# Editing a minibinder against TsaE

The target is the tRNA threonylcarbamoyladenosine biosynthesis protein TsaE, from the Patescibacteria group.

Target sequence: MRLKIIAGLEFGNRKSIWYYLFMDVVTKTIEETKKVAEKFLAELLSRKDEATLVALSGDLGSGKTTFVQQCAKIFGIESKVTSPTFVIMKKYPIPEFSKRSNLNALRFFVHIDAYRLKSGEELLKLNWQELISDPQNLIFIEWPENVMSVMTQNALQISFKSLDETKRRIVL

Starting minibinder: QTLASLPQNSQMKIRRFALPVKALKDARGGRLSDEDREFFREIARELLRRLGAKIDASEAFEEVLRRIQ

Backbone model:
């Protein structure tokens, strides 16, 4: 039950609805980032004809990789998920025991870091068309601005900003 | 022109809209008054405007009502 939403509605406070609809969260700890990741994954829908693509924008140290790590952890992926800055892409099988009713069609967790890429053509050379066309793939891509030519309008976009040494702003 | 054609972030925000609708419906004993419905239609209209969506707000709101059943 969302007690803050109910209280806002009963007091006529329309701003609480907008905060909820346009999730703009400040996190101070990894545990708070995990809660944001849990809410994100609970609202996510897999697609029937293409991969689910999540584009993560923000400067170095803004929390992008931490968010991906928390999502992987929620899926029960026990491998150490680190940013694949130099290898570009890592693909992890999603354990069958981690079924989520909204995402039960997904089989692979794909983590891409486009920091070193100069254009979307470099992703095309890495079988991007096969990856993005497979509805079993959940793809998280860091630094999507470097590969904008292959980003689709169906990408979910998450923005990250460092506010200080511990605080991050996450906009979903 | 349809909900399915919107960017994914926009579709996600529309799905989120169902929670406050359901929360108020539950708080009102399972029914929304005409005033509650108009309140949510105005919110839906403004949401769609901010998203740049060319979808009728009443159609979007009725779809949300169907989903929370």
């Amino acid at each position: 039950m969302r007690l803050k939403i109910i209280a806002g509605l009963e007091f006529g406070n329309r701003k609480s609805i907008w905060y909820y609809l346009f999730m703009d969260v400040v996190t101070k700890t990894i545990e708070e980032t995990k809660k944001v990741a849990e809410k994100f994954l609970a609202e996510l829908l897999s697609r029937k004809d293409e991969a689910t693509l999540v584009a993560l924008s923000g400067d170095l140290g803004s929390g992008k990789t931490t968010f991906v790590q928390q999502c992987a952890k929620i899926f029960g992926i026990e491998s150490k998920v680190t940013s694949p800055t130099f290898v570009i892409m890592k693909k992890y099988p999603i354990p069958e025991f981690s079924k989520r009713s909204n995402l039960n069609a997904l089989r692979f967790f794909v983590h891409i870091d486009a920091y070193r890429l100069k254009s979307g053509e470099e992703l095309l050379k890495l079988n991007w068309q096969e990856l993005i066309s497979d509805p079993q793939n959940l793809i998280f891509i860091e630094w999507p601005e470097n590969v904008m030519s292959v980003m689709t309008q169906n990408a979910l976009q998450i923005s990250f900003k460092s506010l200080d040494e511990t605080k991050r702003r996450i906009v979903l | 022109q349809t909900l399915a054609s919107l960017p994914q972030n926009s579709q996600m925000k529309i799905r989120r809209f169902a929670l406050p609708v359901k929360a108020l419906k539950d708080a009102r004993g399972g029914r929304l008054s005409d005033e509650d419905r108009e309140f949510f239609r105005e919110i839906a209209r403004e949401l769609l405007r901010r998203l740049g969506a060319k979808i009728d707000a009443s159609e979007a709101f009725e779809e949300v009502l169907r989903r929370i059943q």

All structures and binding effects here are computational predictions; none has been measured.

## The faces of the two binder helices

Step 1. Does F40I with R50M cost us anything in binding?

Result: Yes, predicted binding weakens, and the starting design remains the baseline. In binder helix 2, R50 lies against the target's W18 and F22, while F40 has no steady target contact. The variant cannot be placed confidently on the target. Methionine may be a poor substitute for arginine's flat, charged tip beside aromatic rings, or F40I may disturb the binder's own fold.

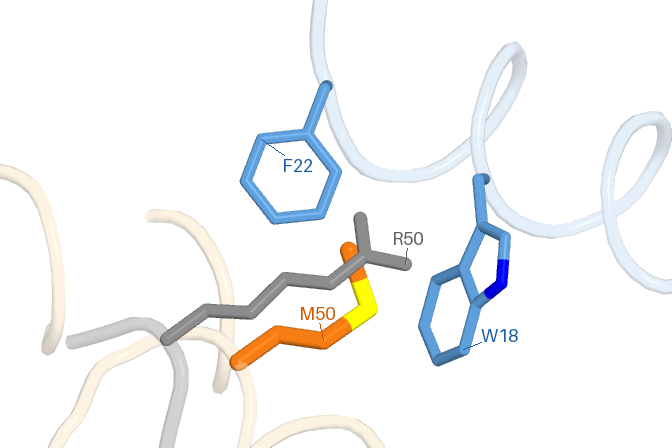
R50M beside target W18 and F22, with the old side chain gray, the new one orange and target residues blue. The close-ups each come from a single predicted structure, whose polar contacts are dashed; the text follows the consensus of the predictions, so the two can differ.

Step 2. What does R16H do to binding?

Result: It weakens predicted binding, so the baseline stands. R16, in binder helix 1, rests against target Y20, L21, M23 and E43, hydrogen-bonds to the L21 backbone and forms a salt bridge with E43. With histidine there, no reliable pose emerges. This lone edit shows that R16 matters, probably because a shorter, mostly neutral ring cannot supply the same reach and charge.

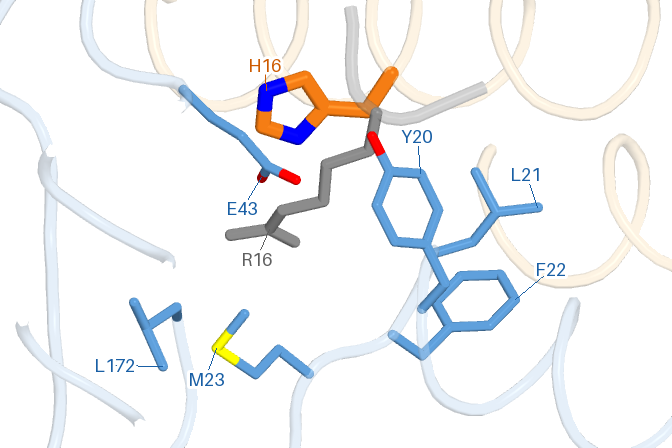
R16H with target Y20, L21, M23 and E43.

Step 3. What happens to affinity when S5G and L51A are introduced?

Result: Predicted affinity falls, and neither edit is kept. Binder S5, in a loop, only grazes target Q153, and L51, in helix 2, just brushes target F22. Such faint contacts do not explain why the variant's binding position becomes uncertain.

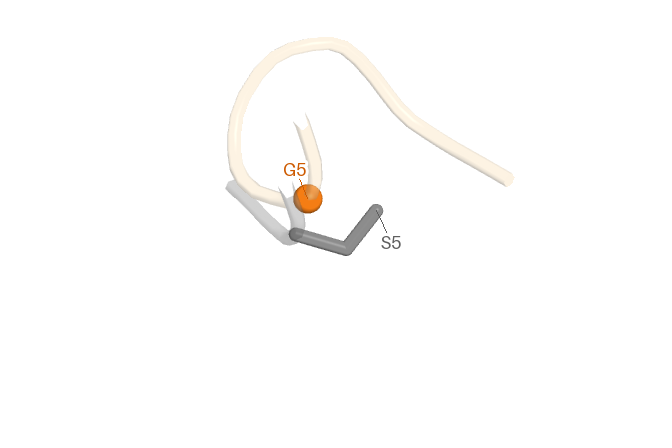
S5G, with the variant laid onto the earlier design's pose and no target residue close enough to draw.

Step 4. Is binding enhanced by M12R with L19A?

Result: No, predicted binding is diminished, and we keep the baseline. Both positions are in binder helix 1. M12 nestles among target F40, E43, L44 and L156, and L19 leans on target Y20. The variant finds no dependable pose. A charge in the largely greasy site around M12 is a plausible cause, though the edits are not separated here.

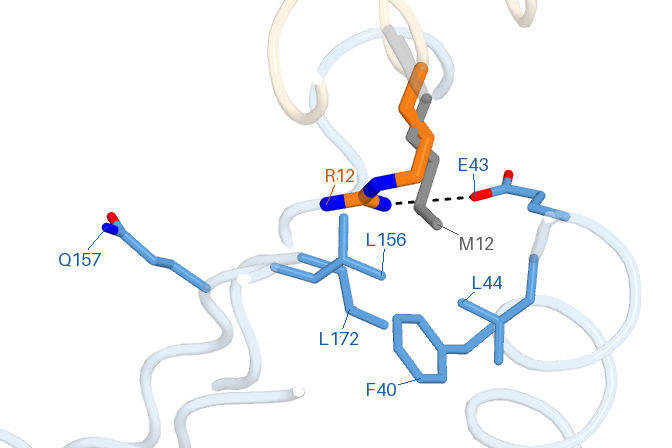
M12R among target F40, E43, L44 and L156.

Step 5. Is L24H with E46L likely to make the binder stickier?

Result: No, predicted binding is about the same, so the baseline is unchanged. Binder position 24, in helix 1, makes no steady target contact as either residue. In helix 2, L46 keeps the contact E46 has with target W18 and also reaches target R14. Elsewhere, binder F17, P20 and L47 pick up target I17, F11 and L21, respectively. The extra touching brings no clear benefit.

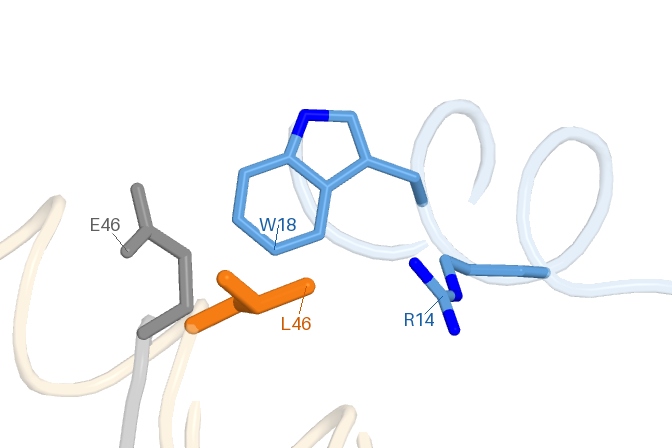
E46L beside target R14 and W18.

## Helix 1 and the target's E43 and L156

Step 6. Does M12S with R16K cost us anything in binding?

Result: Yes, the prediction is weaker binding, and both edits are dropped. The complex is no longer confidently modelled. Serine is probably too small and polar to fill methionine's place against target F40, L44 and L156. Lysine keeps a positive charge for target E43, but lacks arginine's broad hydrogen-bonding tip, which may be needed to hold the target's L21 backbone as well. Either change could be responsible.

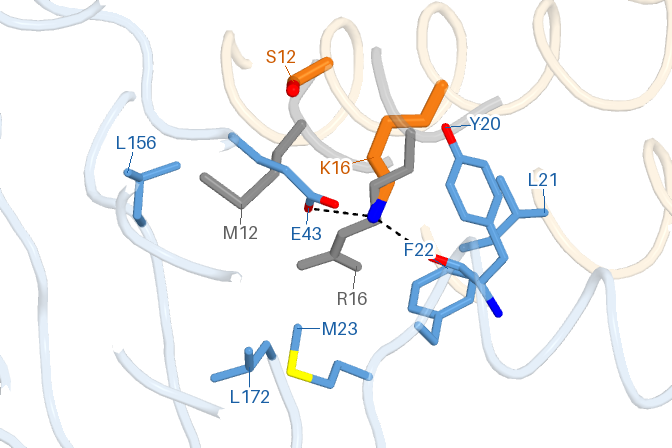
R16K and M12S with target Y20, L21, M23, E43 and L156.

Step 7. What does N9E with R15Q do to binding?

Result: It lowers predicted binding, leaving the baseline in place. Binder N9 sits against target L156 and Q157 and hydrogen-bonds to the Q157 backbone. Binder R15 bonds to the backbone of target E43 and lies along L45. The variant's placement is unclear. Glutamate cannot donate a hydrogen bond as asparagine can, and glutamine is shorter than arginine, so both backbone links may suffer.

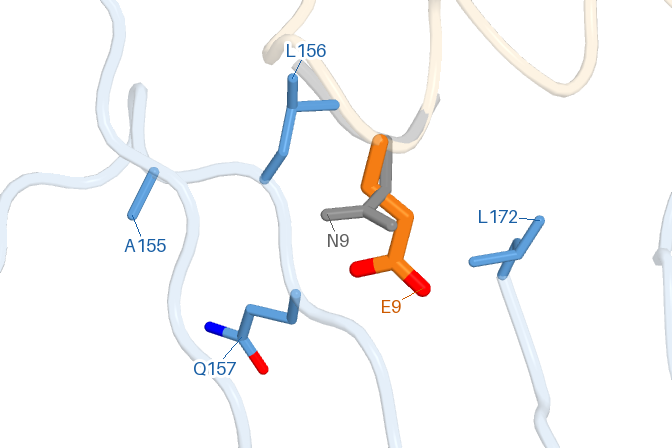
N9E near target L156 and Q157, with the variant laid onto the earlier design's pose.

Step 8. What happens to affinity with N9T and R15W?

Result: Affinity is predicted to fall, and the baseline stays. Again there is no trustworthy pose. Threonine can hydrogen-bond, but it is short and branched and may miss the target's Q157 backbone. Tryptophan could cover target L45, yet its rigid ring is unlikely to copy arginine's bond to the E43 backbone.

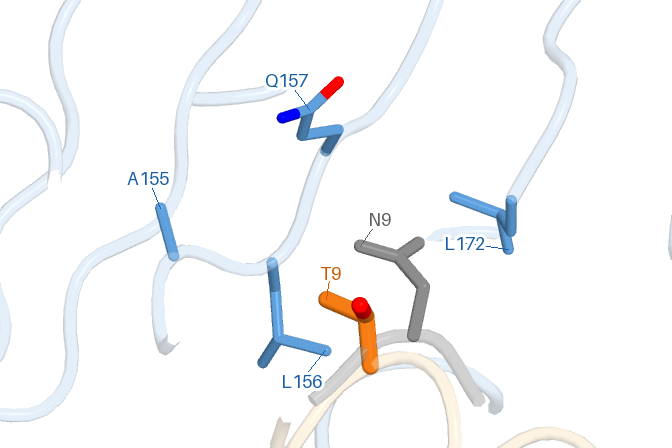
N9T near target L156 and Q157, with the variant laid onto the earlier design's pose.

Step 9. Is binding enhanced by K13R with L19A?

Result: Yes, predicted binding improves, and both edits enter the baseline. Binder R13 rests on target F22, as K13 does. A19 barely reaches target Y20, and binder F39 loses touch with target R14 and I17. These contacts do not explain the gain, although alanine's liking for helices might contribute. Since L19A is acceptable here, M12R becomes the likelier culprit in step 4.

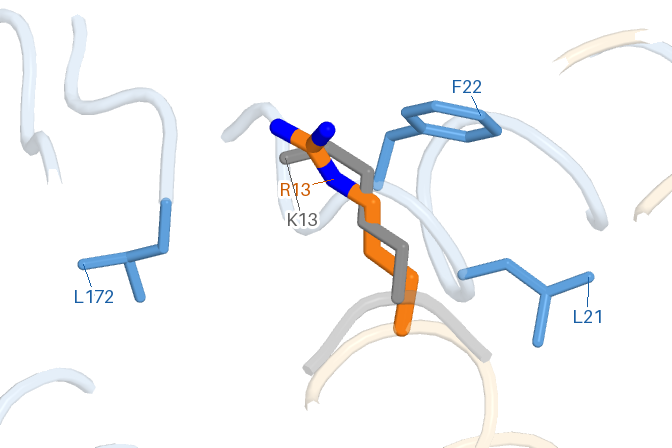
K13R with target L21, F22 and L172.

Step 10. Is N9Y with R50I likely to make the binder stickier?

Result: No, it is predicted to be far less sticky, so the step 9 baseline stands. The variant has no convincing position on the target. Tyrosine may be too bulky where binder N9 meets the target's Q157 backbone, and isoleucine lacks the length and charge R50 brings to target W18 and F22. Both positions have featured in earlier losses, but neither is tested alone.

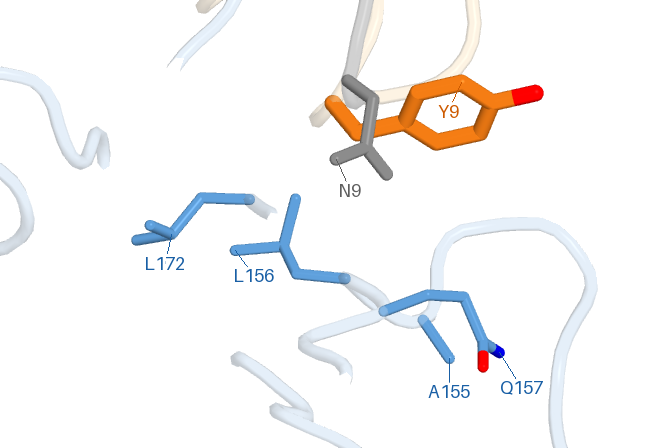
N9Y beside target A155, L156 and Q157.

## Around the target's L21 and F22

Step 11. Does F17M with E35Q cost us anything in binding?

Result: No, it gains predicted binding, and the pair is carried forward. In binder helix 1, M17 touches target L21 just as F17 does. Position 35, in helix 2, has no steady target contact before or after. Flexible methionine might fit more comfortably, or removing a negative charge might help, but the contacts do not say which.

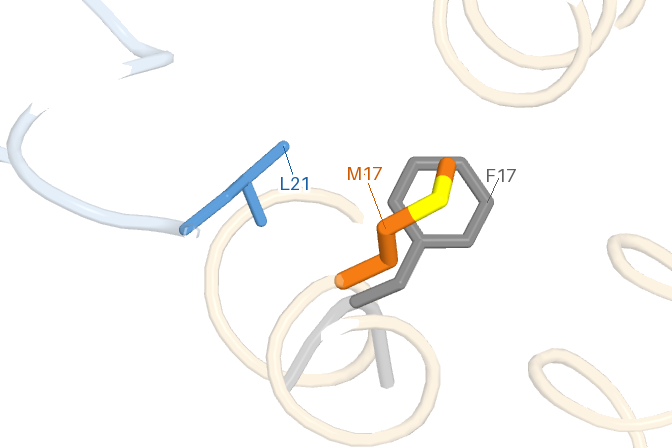
F17M against target L21.

Step 12. What does L47I with L51I do to binding?

Result: It weakens binding in the prediction, and the leucines stay. In the baseline, binder L47 meets target W18 and F22, and L51 also rests on F22. I47 keeps only W18, while I51 has no steady contact. Binder Q8 gains a hydrogen bond to the target's N154 backbone, evidently too little to compensate. Isoleucine is as greasy as leucine but branches closer to the backbone, so shape probably explains the lost grip on F22.

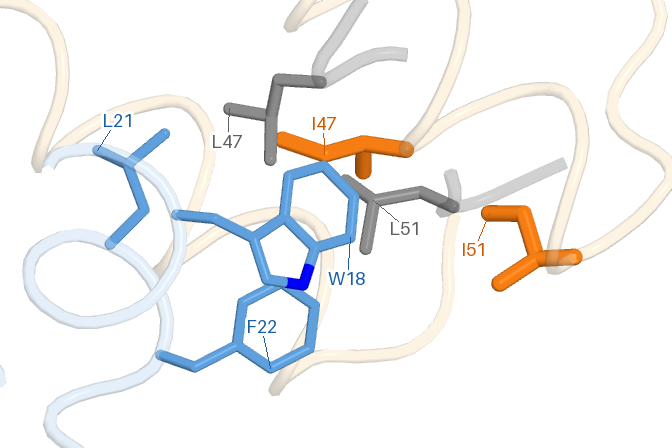
L47I and L51I with target W18, L21 and F22.

Step 13. What happens to affinity when M17F and L24F are introduced?

Result: Predicted affinity holds roughly steady, and the baseline is retained. Binder position 17 touches target L21 either way. F24 reaches target F11, where L24 has no steady partner. Binder A23 also meets F11, and R16 and A19 settle against target Y20. Either these additions are worth little, or they offset a cost of restoring phenylalanine at 17.

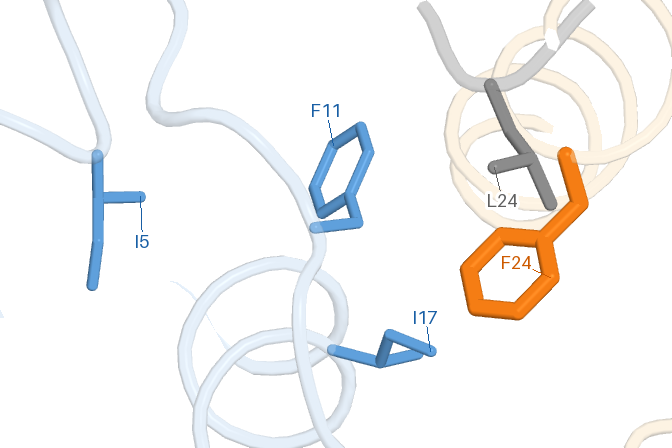
L24F near target I5, F11 and I17.

Step 14. Is binding enhanced by R13K?

Result: No, predicted binding is essentially unaltered, so R13 stays. In this background, both arginine and lysine lie on target F22 and hydrogen-bond to the backbone of target L172. Binder A19 gains contact with target F11 and Y20, and P20 with F11, while L51 slips off F22. Either long, positive side chain seems adequate. That hints that L19A contributes to the step 9 gain, though the surrounding sequence has since changed.

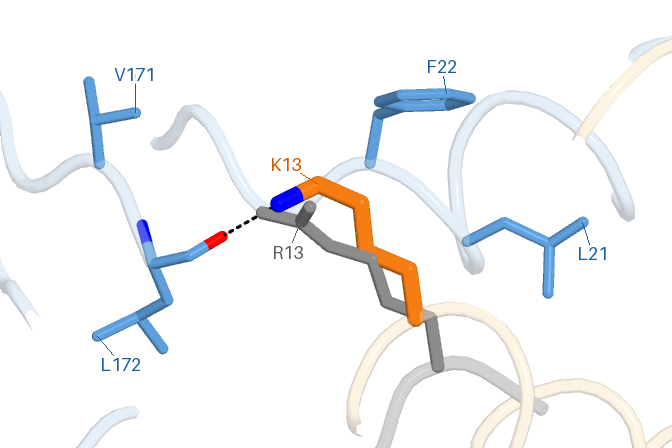
R13K with target F22, V171 and L172.

## The edges of the interface

Step 15. Is Q8S with R15N likely to make the binder stickier?

Result: No, it is predicted to be less sticky, and neither edit is adopted. In binder helix 1, S8 keeps the contacts Q8 has with target N154 and L156, and adds hydrogen bonds to target R47 and the N154 backbone. Binder F39 also regains target I17. However, N15 loses arginine's bond to the target's E43 backbone and only skims L45. Lost reach at 15 is the likelier cause, consistent with steps 7 and 8.

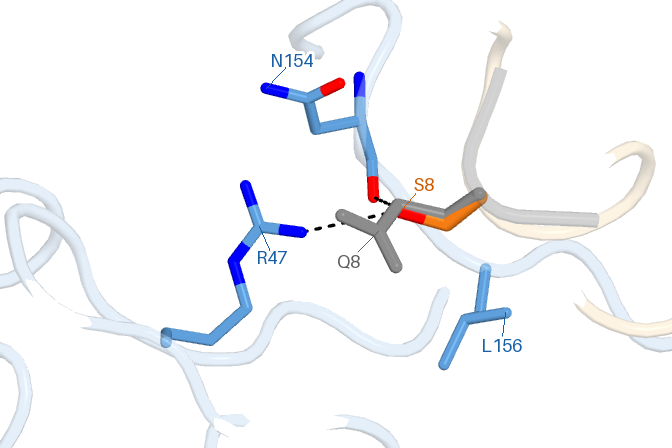
Q8S with target R47, N154 and L156.

Step 16. Does M12K with L24V cost us anything in binding?

Result: Yes, predicted binding drops sharply, and the baseline is kept. No confident complex forms in the model. Binder L24 has no steady target contact, and other replacements there leave a pose intact, although valine could unsettle the helix. Suspicion falls mainly on putting lysine's charge among target F40, L44 and L156. Like arginine and serine, it probably cannot replace methionine's nonpolar packing, even with target E43 nearby.

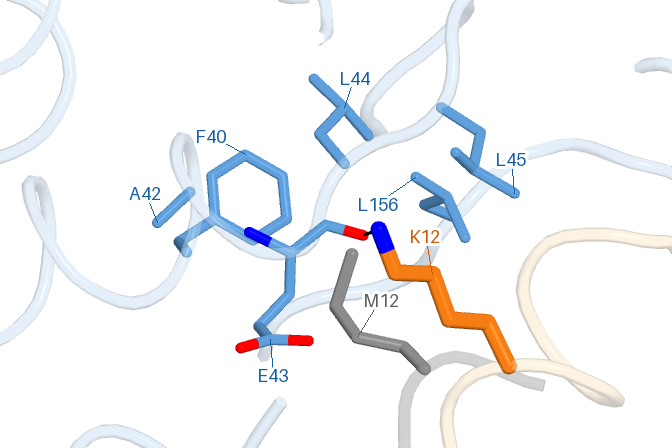
M12K among target F40, E43, L44 and L156.

Step 17. What does M17F with E46Q do to binding?

Result: It reduces predicted binding, so M17 and E46 remain. Binder position 17 still touches target L21, and position 46 still touches target W18, so the contacts offer no explanation. Lost charge at 46 is not a sufficient account, since uncharged leucine is tolerated in step 5. A preference for M17 would fit step 11, but remains unproven.

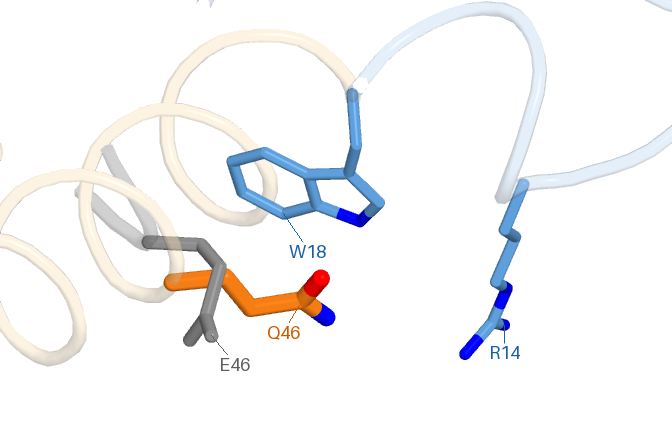
E46Q beside target R14 and W18.

Step 18. What happens to affinity when P20L is introduced?

Result: Predicted affinity rises, and this variant becomes the baseline. In binder helix 1, P20 touches only target Y20, whereas L20 also reaches target I5 and L9. Elsewhere, binder R28 forms a salt bridge with target E10, R16 gains contact with Y20, and F39 returns to target I17. This edit earns the credit alone. Leucine likely covers the nonpolar patch better, and it restores a backbone hydrogen-bond donor that proline denies the helix.

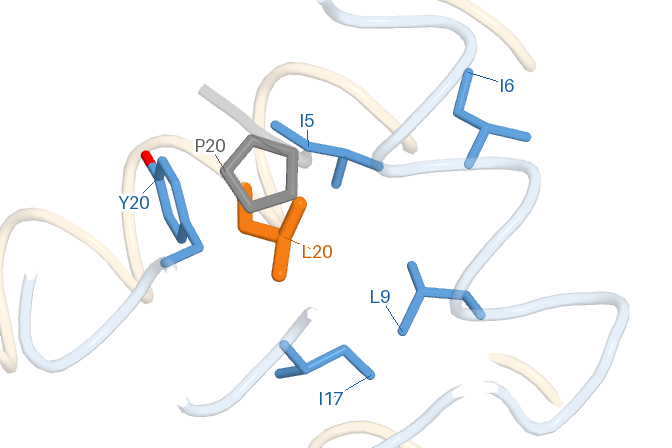
P20L with target I5, L9 and Y20.

## What TsaE wants from a binder

The best design carries K13R, F17M, L19A, P20L and E35Q. It is predicted to bind far better than the start, with a confidently modelled interface.

Final sequence: QTLASLPQNSQMRIRRMAALVKALKDARGGRLSDQDREFFREIARELLRRLGAKIDASEAFEEVLRRIQ

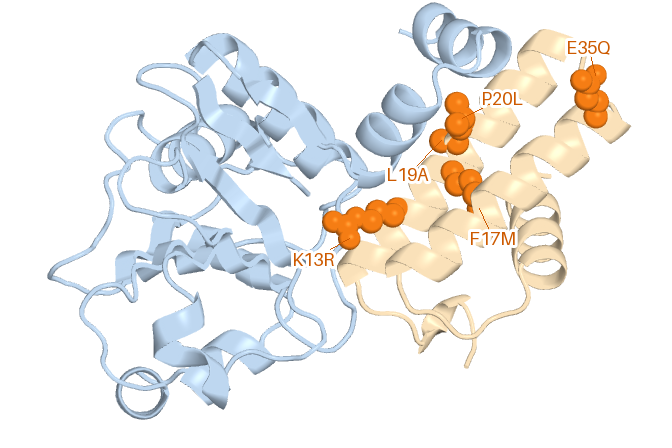
The final complex, with the target pale blue, the binder pale orange and side chains that differ from the start as orange spheres.

On binder helix 1, the predictions favor nonpolar side chains at two sites: methionine at 12, against target F40 and L156, and leucine at 20, against target I5, L9 and Y20. Between them, they favor arginine at 16, pairing with target E43 and bonding to the target backbone. Positions 16 and 20 have the clearest evidence, because each is edited alone.

Around these, the predictions favor a small amide at binder position 9 for the target's Q157 backbone, either arginine or lysine at 13 for F22 and L172, and a long arginine at 15 along L45. On helix 2, they favor keeping I43, L47, R50 and L51 over the target's W18 and F22.

The changes to avoid, by these predictions, are charged or small polar residues at binder position 12, substitutes for R16, proline at 20, and isoleucines at 47 and 51 together. Replacing N9, R15 or R50 also looks risky, though that evidence comes only from paired edits. Added contacts are no guarantee of better predicted binding, as the variants at positions 8, 24 and 46 show.